# Reading a nanobody interface on an Erwinia PIR superfamily protein

The starting design is a 119-residue nanobody, modelled against a largely helical patch of an Erwinia PIR superfamily protein. Structures and outcomes alike come from computation, not from experiment.

Target: MQNDDSKRCLNISPVKEVSACLHSSEMEKKREYNNAYTAFIKNINLNKKDFINYDDVINGISKAKEFYDGYIRNECFAFASQLIKDSPAYQGIYSQCMINFYRQRIDFYKTYDFE

Starting nanobody: QVQLVESGGGLVQAGGSLRLSCTASGRIRRIFLMAWFRQAPGKEREFLATVLVAFNLTYYMDSVKGRFTISRDKGKNTVYLQMDSLKPEDTAVYYCTAADALDDEVNYWGQGTQVTVSS

The predicted pose of the binder on its target:
């Protein structure tokens, strides 16, 4: 169950306003996600000498982000496509879907410990 | 078009519990939000709780958080309001609403169900 800032959007009516709020929440969460990724990479780079296979670690993490970004865009597109494309409800559902995936990956970047 | 039918209202003693139900009929996959409101005599309509149907994501106003729980039955397009620790101040007509996913200008409202909490 979501306990995130996006829940605040749900006391807003009509659908267009809820969806706009969800979109704003998505953009904020996307920023947090990219920052978490950047911080994750920086920590690895600061401890470069502690990695036996530094190049493989960095390449793998970078490629994993690329695939994750593509994966979530397509998953959320498919989920939202149960609605009329580009309608307010479509956009709100897409945004909340993206928020859920960003939060999940942020948690991974912030809690994963190589050492 | 969506039709909402509420049930489960009644008379209950303070401290008691009630479970309200709201069933949406019609084009079920088009509901974006379902929510509960209440209105006591002489007062403005009060928003209580909502669920974003696609994700079962819920939100509560502080006045009912911890006492009321909104939930839904995915297969039946029914939303519930479990009301615990009821107080005389909860006495009101309770309304179920649904926001149309296809027309953001149209909200559907039920007829309301009376809840009376005696001291």
């Amino acid at each position: 169950m979501q306990n995130d800032d996006s829940k605040r959007c749900l006391n807003i009516s009509p659908v267009k306003e809820v969806s706009a709020c969800l979109h704003s929440s998505e953009m904020e969460k996307k920023r947090e996600y990219n920052n978490a990724y950047t911080a994750f990479i920086k920590n690895i780079n600061l401890n470069k000498k502690d990695f036996i296979n530094y190049d493989d670690v960095i390449n793998g993490i970078s490629k994993a982000k690329e695939f994750y970004d593509g994966y979530i865009r397509n998953e959320c597109f498919a989920f939202a496509s149960q609605l009329i494309k580009d309608s307010p409800a479509y956009q709100g559902i897409y945004s909340q879907c993206m928020i859920n995936f960003y939060r999940q990956r942020i948690d991974f970047y912030k809690t994963y410990d190589f050492e | 078009q969506v039709q909402l039918v509420e049930s489960g209202g009644g008379l209950v003693q303070a401290g008691g519990s009630l479970r309200l139900s709201c069933t949406a009929s019609g084009r079920i996959r088009r509901i974006f939000l379902m929510a509960w409101f209440r209105q006591a005599p002489g007062k403005e309509r009060e928003f209580l709780a909502t669920v974003l149907v696609a994700f079962n994501l819920t939100y509560y106003m502080d006045s009912v958080k911890g006492r009321f729980t909104i939930s839904r039955d995915k297969g039946k397009n029914t939303v519930y309001l479990q009301m615990d620790s009821l107080k005389p101040e909860d006495t009101a007509v309770y309304y179920c609403t649904a926001a149309d996913a296809l027309d953001d200008e149209v909200n559907y409202w039920g007829q309301g169900t009376q809840v009376t909490v005696s001291s």

Numbering is sequential along each chain, not by an antibody scheme. CDR2 supplies many of the contacts: F55 lies against target F79, I93, Q96 and C97, while L57 and Y59 cover target K7 and L10. In CDR1, F32 meets hydrophobic target residues V15, V18, A89 and I93. CDR3 reaches target S13, V15 and I84. Each design is compared with the working design, the best so far.

## L33V and F55I

What happens with L33V in CDR1 and F55I in CDR2? The calculation disfavors the pair. L33 touched target V18, and F55 sat by target F79 and I93. Both replacements are smaller and beta-branched, which may spoil the packing, but the variant has no reliable pose to check.

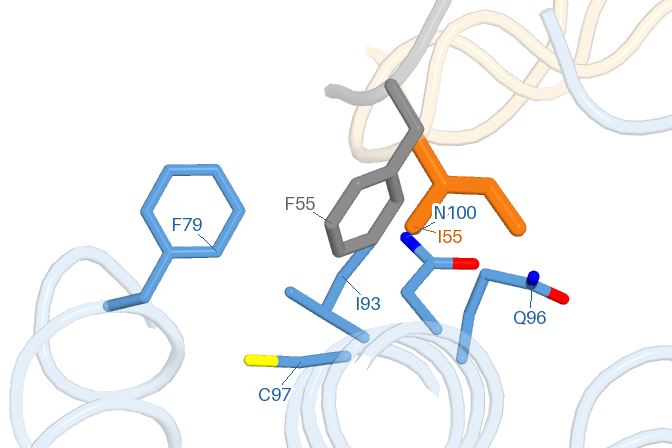
F55I overlaid on the earlier pose near target F79, I93 and C97, with the old side chain gray, the new one orange and target residues blue. Dashes in these pictures mark polar contacts in a single prediction; a bond that most other predictions lack is treated as absent in the text.

## L57Q

How does L57Q in CDR2 fare? It is computed to be unfavorable. Leucine rested on target K7, L10 and Q96, and a polar amide may replace that packing poorly in this pose, though the variant's placement is uncertain.

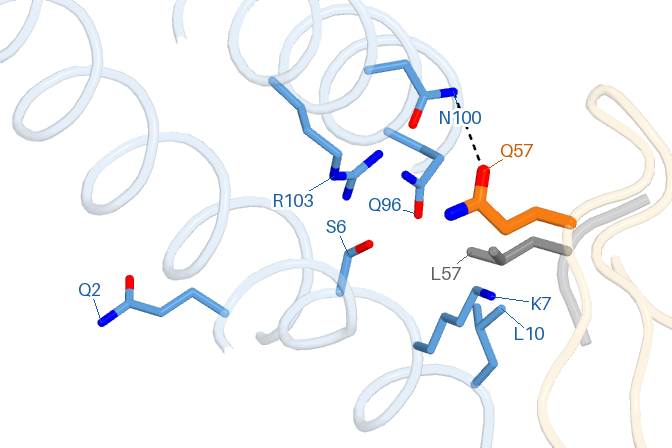
L57Q beside target K7, L10, Q96 and N100.

## L33G and N107Y

What follows from L33G with N107Y in CDR3? The calculation strongly disfavors them. Glycine removes the side chain that met target V18, and a bulky ring replaces the amide that hydrogen-bonded to target S13. No dependable pose emerges, and either change could be responsible.

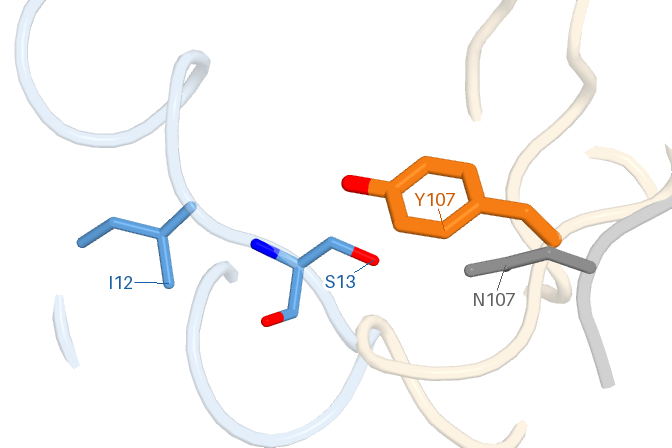
N107Y overlaid on the earlier pose near target I12 and S13.

## L57P

How does proline do at position 57? L57P is computed to be unfavorable. It replaces the leucine against target K7, L10 and Q96 and constrains the backbone. Either effect might matter, but the model cannot place the variant securely.

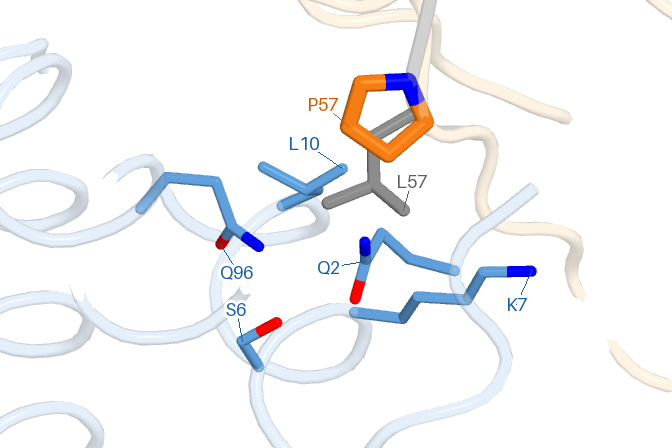
L57P overlaid on the earlier pose near target K7, L10 and Q96.

## T50L, F55Y and D100N

What about T50L and F55Y in CDR2, with D100N in CDR3? The combination is computed to be highly unfavorable. T50 lay against target L10, and D100 only grazed target V15. Tyrosine would bring a hydroxyl into the mostly nonpolar site around target F79, but the pose is too uncertain to establish a cause.

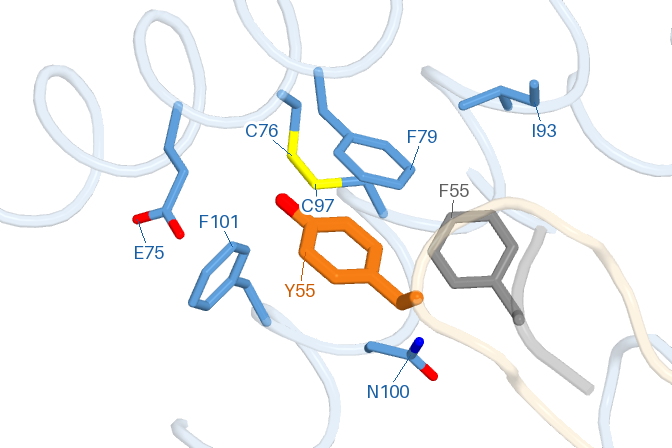
F55Y among target F79, I93, C97 and N100.

## A54Q, F55L and A99L

How do A54Q and F55L in CDR2 fare with A99L in CDR3? The calculation favors them, and this becomes the working design. A54 touched target F79, whereas Q54 reaches target Q82, L83 and I93 and makes a backbone hydrogen bond to Q82. L55 keeps phenylalanine's partners. L99 covers target S13 and V15, where alanine scarcely reached.

The pose also shifts. L57 leaves its former partners, L33 meets target L10, and Y59 and the Y60 backbone hydrogen-bond to target Q96 and K7, respectively. This comparison cannot credit any one substitution.

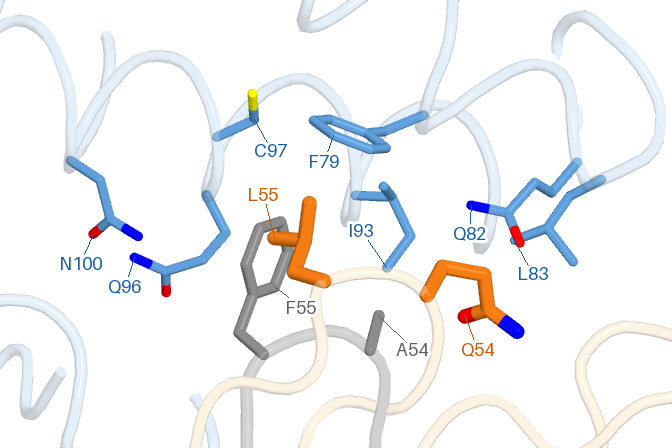
F55L and A54Q beside target F79, Q82, L83 and I93.

## L57Q and L102M

What does L57Q do alongside L102M in CDR3? The pair is computed to be favorable and is carried forward. L57 had only brushed target N100, but Q57 hydrogen-bonds to it and rests on target Q96. M102 keeps leucine's contact with target I84. The shifted pose may explain why glutamine now fits, although its effect is not separated from methionine's.

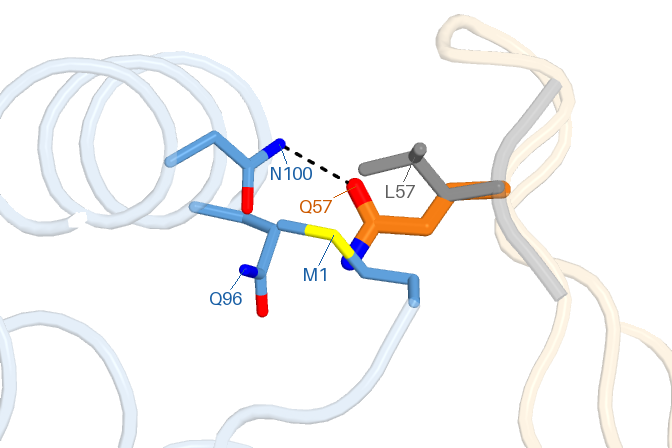
L57Q beside target Q96 and N100.

## F32R, Q54N and Y59E

What results from F32R in CDR1 with Q54N and Y59E in CDR2? They are heavily disfavored by the calculation, and no trustworthy pose remains. Arginine brings charge to the nonpolar patch around target V15 and I93, asparagine shortens the reach toward target L83, and glutamate replaces a ring lying on target K7. Each is a plausible cost.

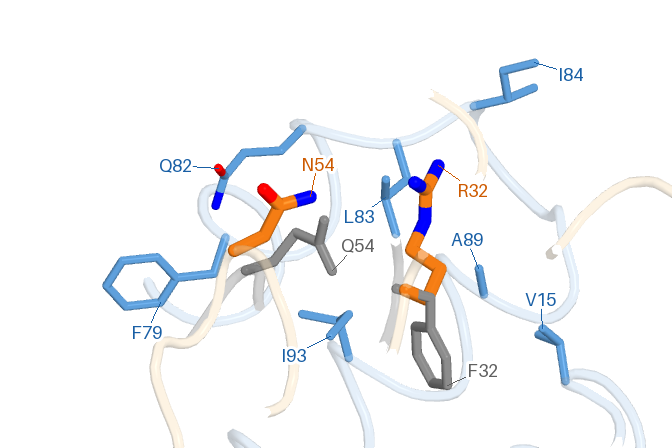
F32R and Q54N overlaid on the earlier pose near target V15, Q82, L83 and I93.

## T58I

How does T58I in CDR2 compare? It is computed to be about neutral and is not kept. Threonine grazes target M1 and isoleucine grazes target Q2, so this position seems peripheral.

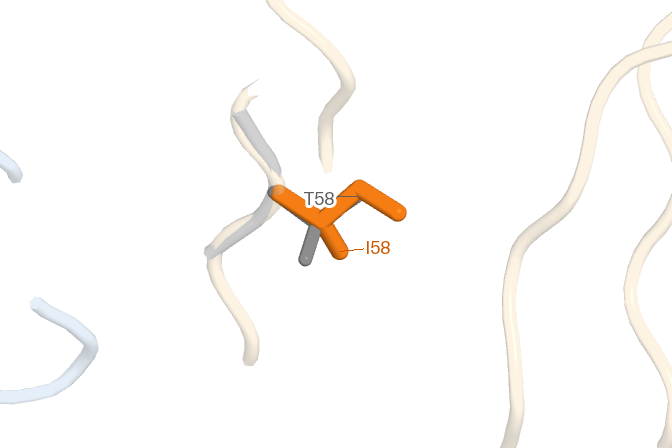
T58I, with no target residue close enough to be drawn.

## L33D and L55M

What do L33D and L55M do together? The calculation strongly disfavors them. Aspartate puts a charge where leucine met target L10, and flexible methionine replaces the leucine by target F79 and I93. Burying a charge could be costly, but the pose is unresolved.

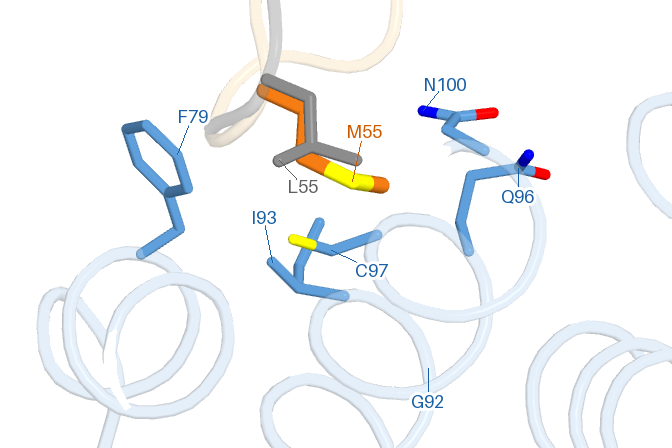
L55M overlaid on the earlier pose near target F79, I93 and C97.

## F32H and L55M

And if L55M is paired with F32H? The result is computed to be unfavorable. The more polar H32 keeps target A89 and I93 but loses V15 and V18, while M55 keeps target I93 and C97 but loses F79 and Q96. The pose shifts toward target I12, and L99 loses target S13 and V15. Thinner hydrophobic packing is a likely explanation.

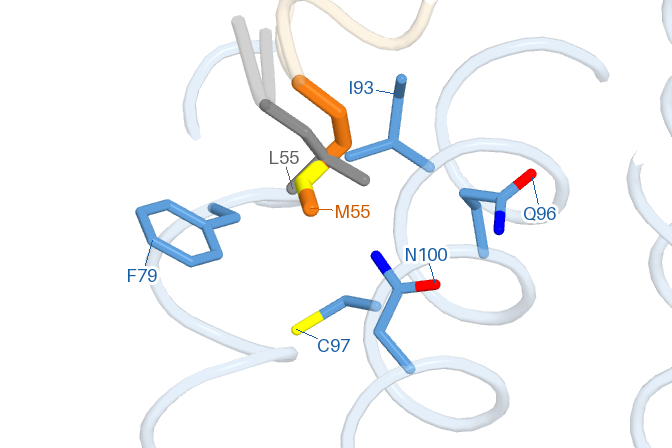
L55M near target F79, I93, Q96 and C97.

## Q54F and L99M

How do Q54F and L99M fare? The calculation disfavors them. F54 retains glutamine's contacts, and M99 adds target V18 to S13, P14 and V15. Elsewhere, R30 and A101 lose target L83 and Q57 loses target Q96, so the larger side chains may unsettle their neighbors.

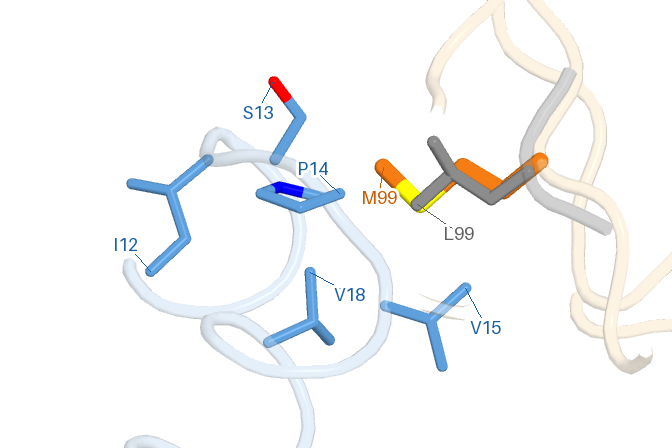
L99M beside target S13, P14, V15 and V18.

## Q54A

What happens when Q54A restores the original alanine? It is computed to be unfavorable. The backbone hydrogen bond to target Q82 survives, but packing against target Q82 and L83 disappears. R30 loses a hydrogen bond to the target Q82 backbone, and Q57 and A101 also lose contacts. This single change suggests that glutamine's side chain helps seat the loop.

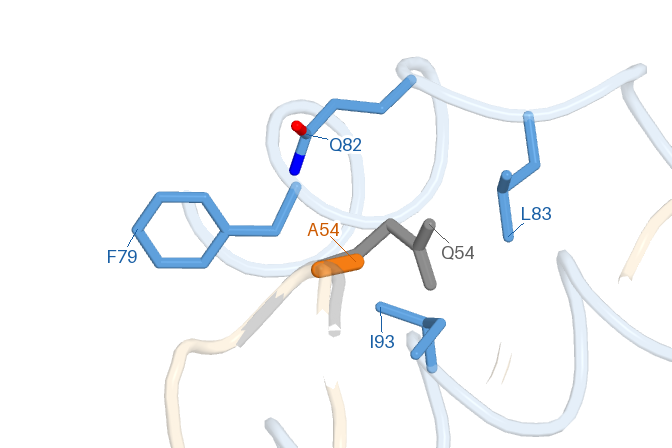
Q54A near target Q82, L83 and I93.

## R29S and N107T

What comes of R29S in CDR1 with N107T? The pair is favored by the calculation and joins the working design. Position 29 has no steady target contact before or after. N107 hydrogen-bonded to target S13, whereas T107 only skims target S13 and P14 in this model. The contacts do not explain the gain.

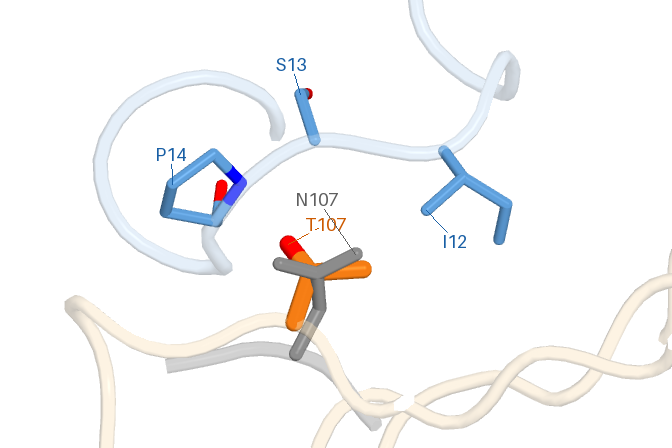
N107T near target I12, S13 and P14.

## M102D

How does M102D fare? It is computed to be favorable and is kept. Methionine lay against target I84, which aspartate hardly reaches. That contact appears dispensable, and a charged group may suit an exposed position, but no new contact at this residue accounts for the result.

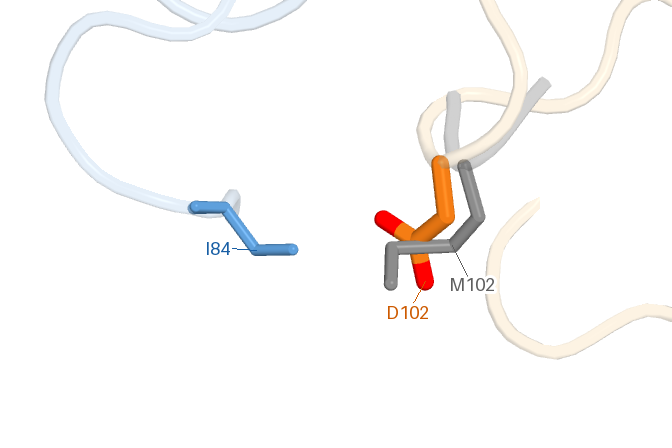
M102D near target I84.

## R30Q, L33V and L99I

What about R30Q and L33V in CDR1, with L99I? The calculation finds them highly unfavorable. Q30 still meets target L83, but V33 nearly loses target L10, and I99 trades target S13, P14 and V15 for I12. F32 and D104 lose contacts with target V15, and D104 moves toward target E17, V18 and S19. Beta-branching may displace the loops, though no substitution is isolated.

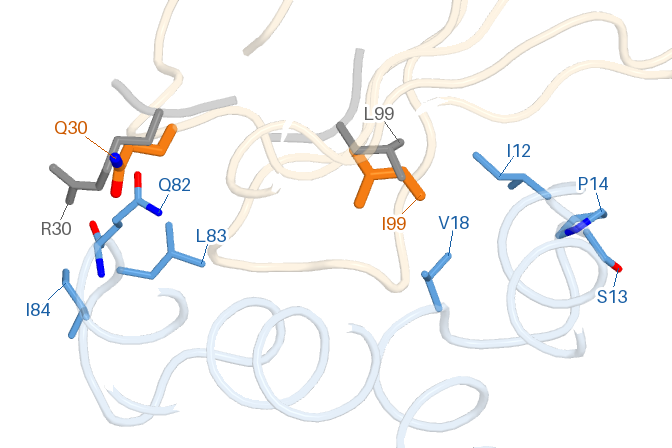
L99I and R30Q near target I12, S13, P14 and L83.

## L99F

How does L99F do on its own? It is disfavored by the calculation. The ring keeps target S13 and V15 but loses P14. T107, which hydrogen-bonds to target S13 in the current working design, loses that bond, and Q57 leaves target Q96. Leucine's shape seems to fit here better than a rigid ring.

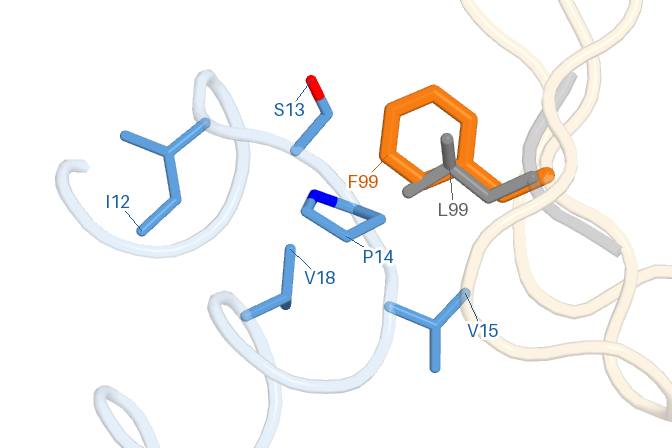
L99F beside target S13, P14 and V15.

## L55F

What happens when L55F restores the original phenylalanine? It is computed to be strongly unfavorable. The ring keeps target F79 and C97 but loses I93 and Q96, and A101 loses target L83. In the present pose, the site apparently accommodates leucine much better.

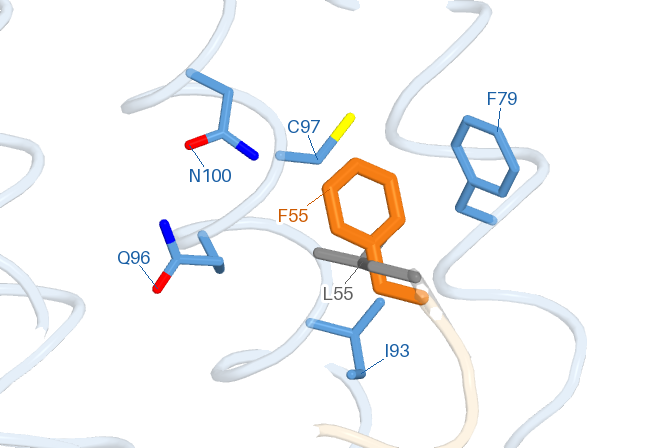
L55F among target F79, I93, Q96 and C97.

## What this target wants from a binder

The best design overall is the one completed by M102D. Relative to the start it carries R29S, A54Q, F55L, L57Q, A99L, L102D and N107T. The calculation strongly favors it over the start and models its interface with confidence.

Final nanobody: QVQLVESGGGLVQAGGSLRLSCTASGRISRIFLMAWFRQAPGKEREFLATVLVQLNQTYYMDSVKGRFTISRDKGKNTVYLQMDSLKPEDTAVYYCTALDADDDEVTYWGQGTQVTVSS

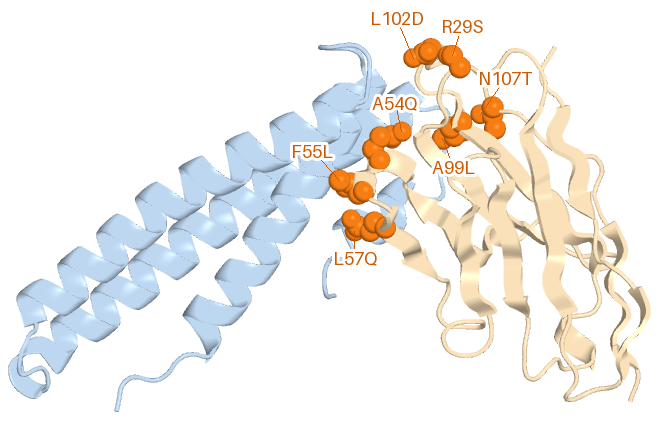
The final complex, with the target pale blue, the binder pale orange and side chains that differ from the start as orange spheres.

The predictions favor a well-fitted hydrophobic center: L55 against target F79, I93 and C97, and L99 against target S13, P14 and V15. Phenylalanine is disfavored at both positions in the later pose. F32 on target V15, V18, A89 and I93 and L33 on target L10 also look worth keeping, although they were changed only in combinations.

Around that center, the predictions favor polar groups that reach a partner. Q54 lies along target Q82 and L83, and Q57 hydrogen-bonds to target N100, a fit that appears to depend on the shifted pose. In the final model, Y59 and T107 hydrogen-bond to target Q96 and S13, D104 pairs with the backbone of target V15 and K16, and D62 and E105 form salt bridges with target K7 and K16. Position 102 favors aspartate over methionine, while position 58 seems to matter little.

The predictions argue against trimming position 54 to alanine. More tentatively, they argue against charged or polar residues at 32 and 33, and against beta-branched replacements for the leucines at 33 and 99.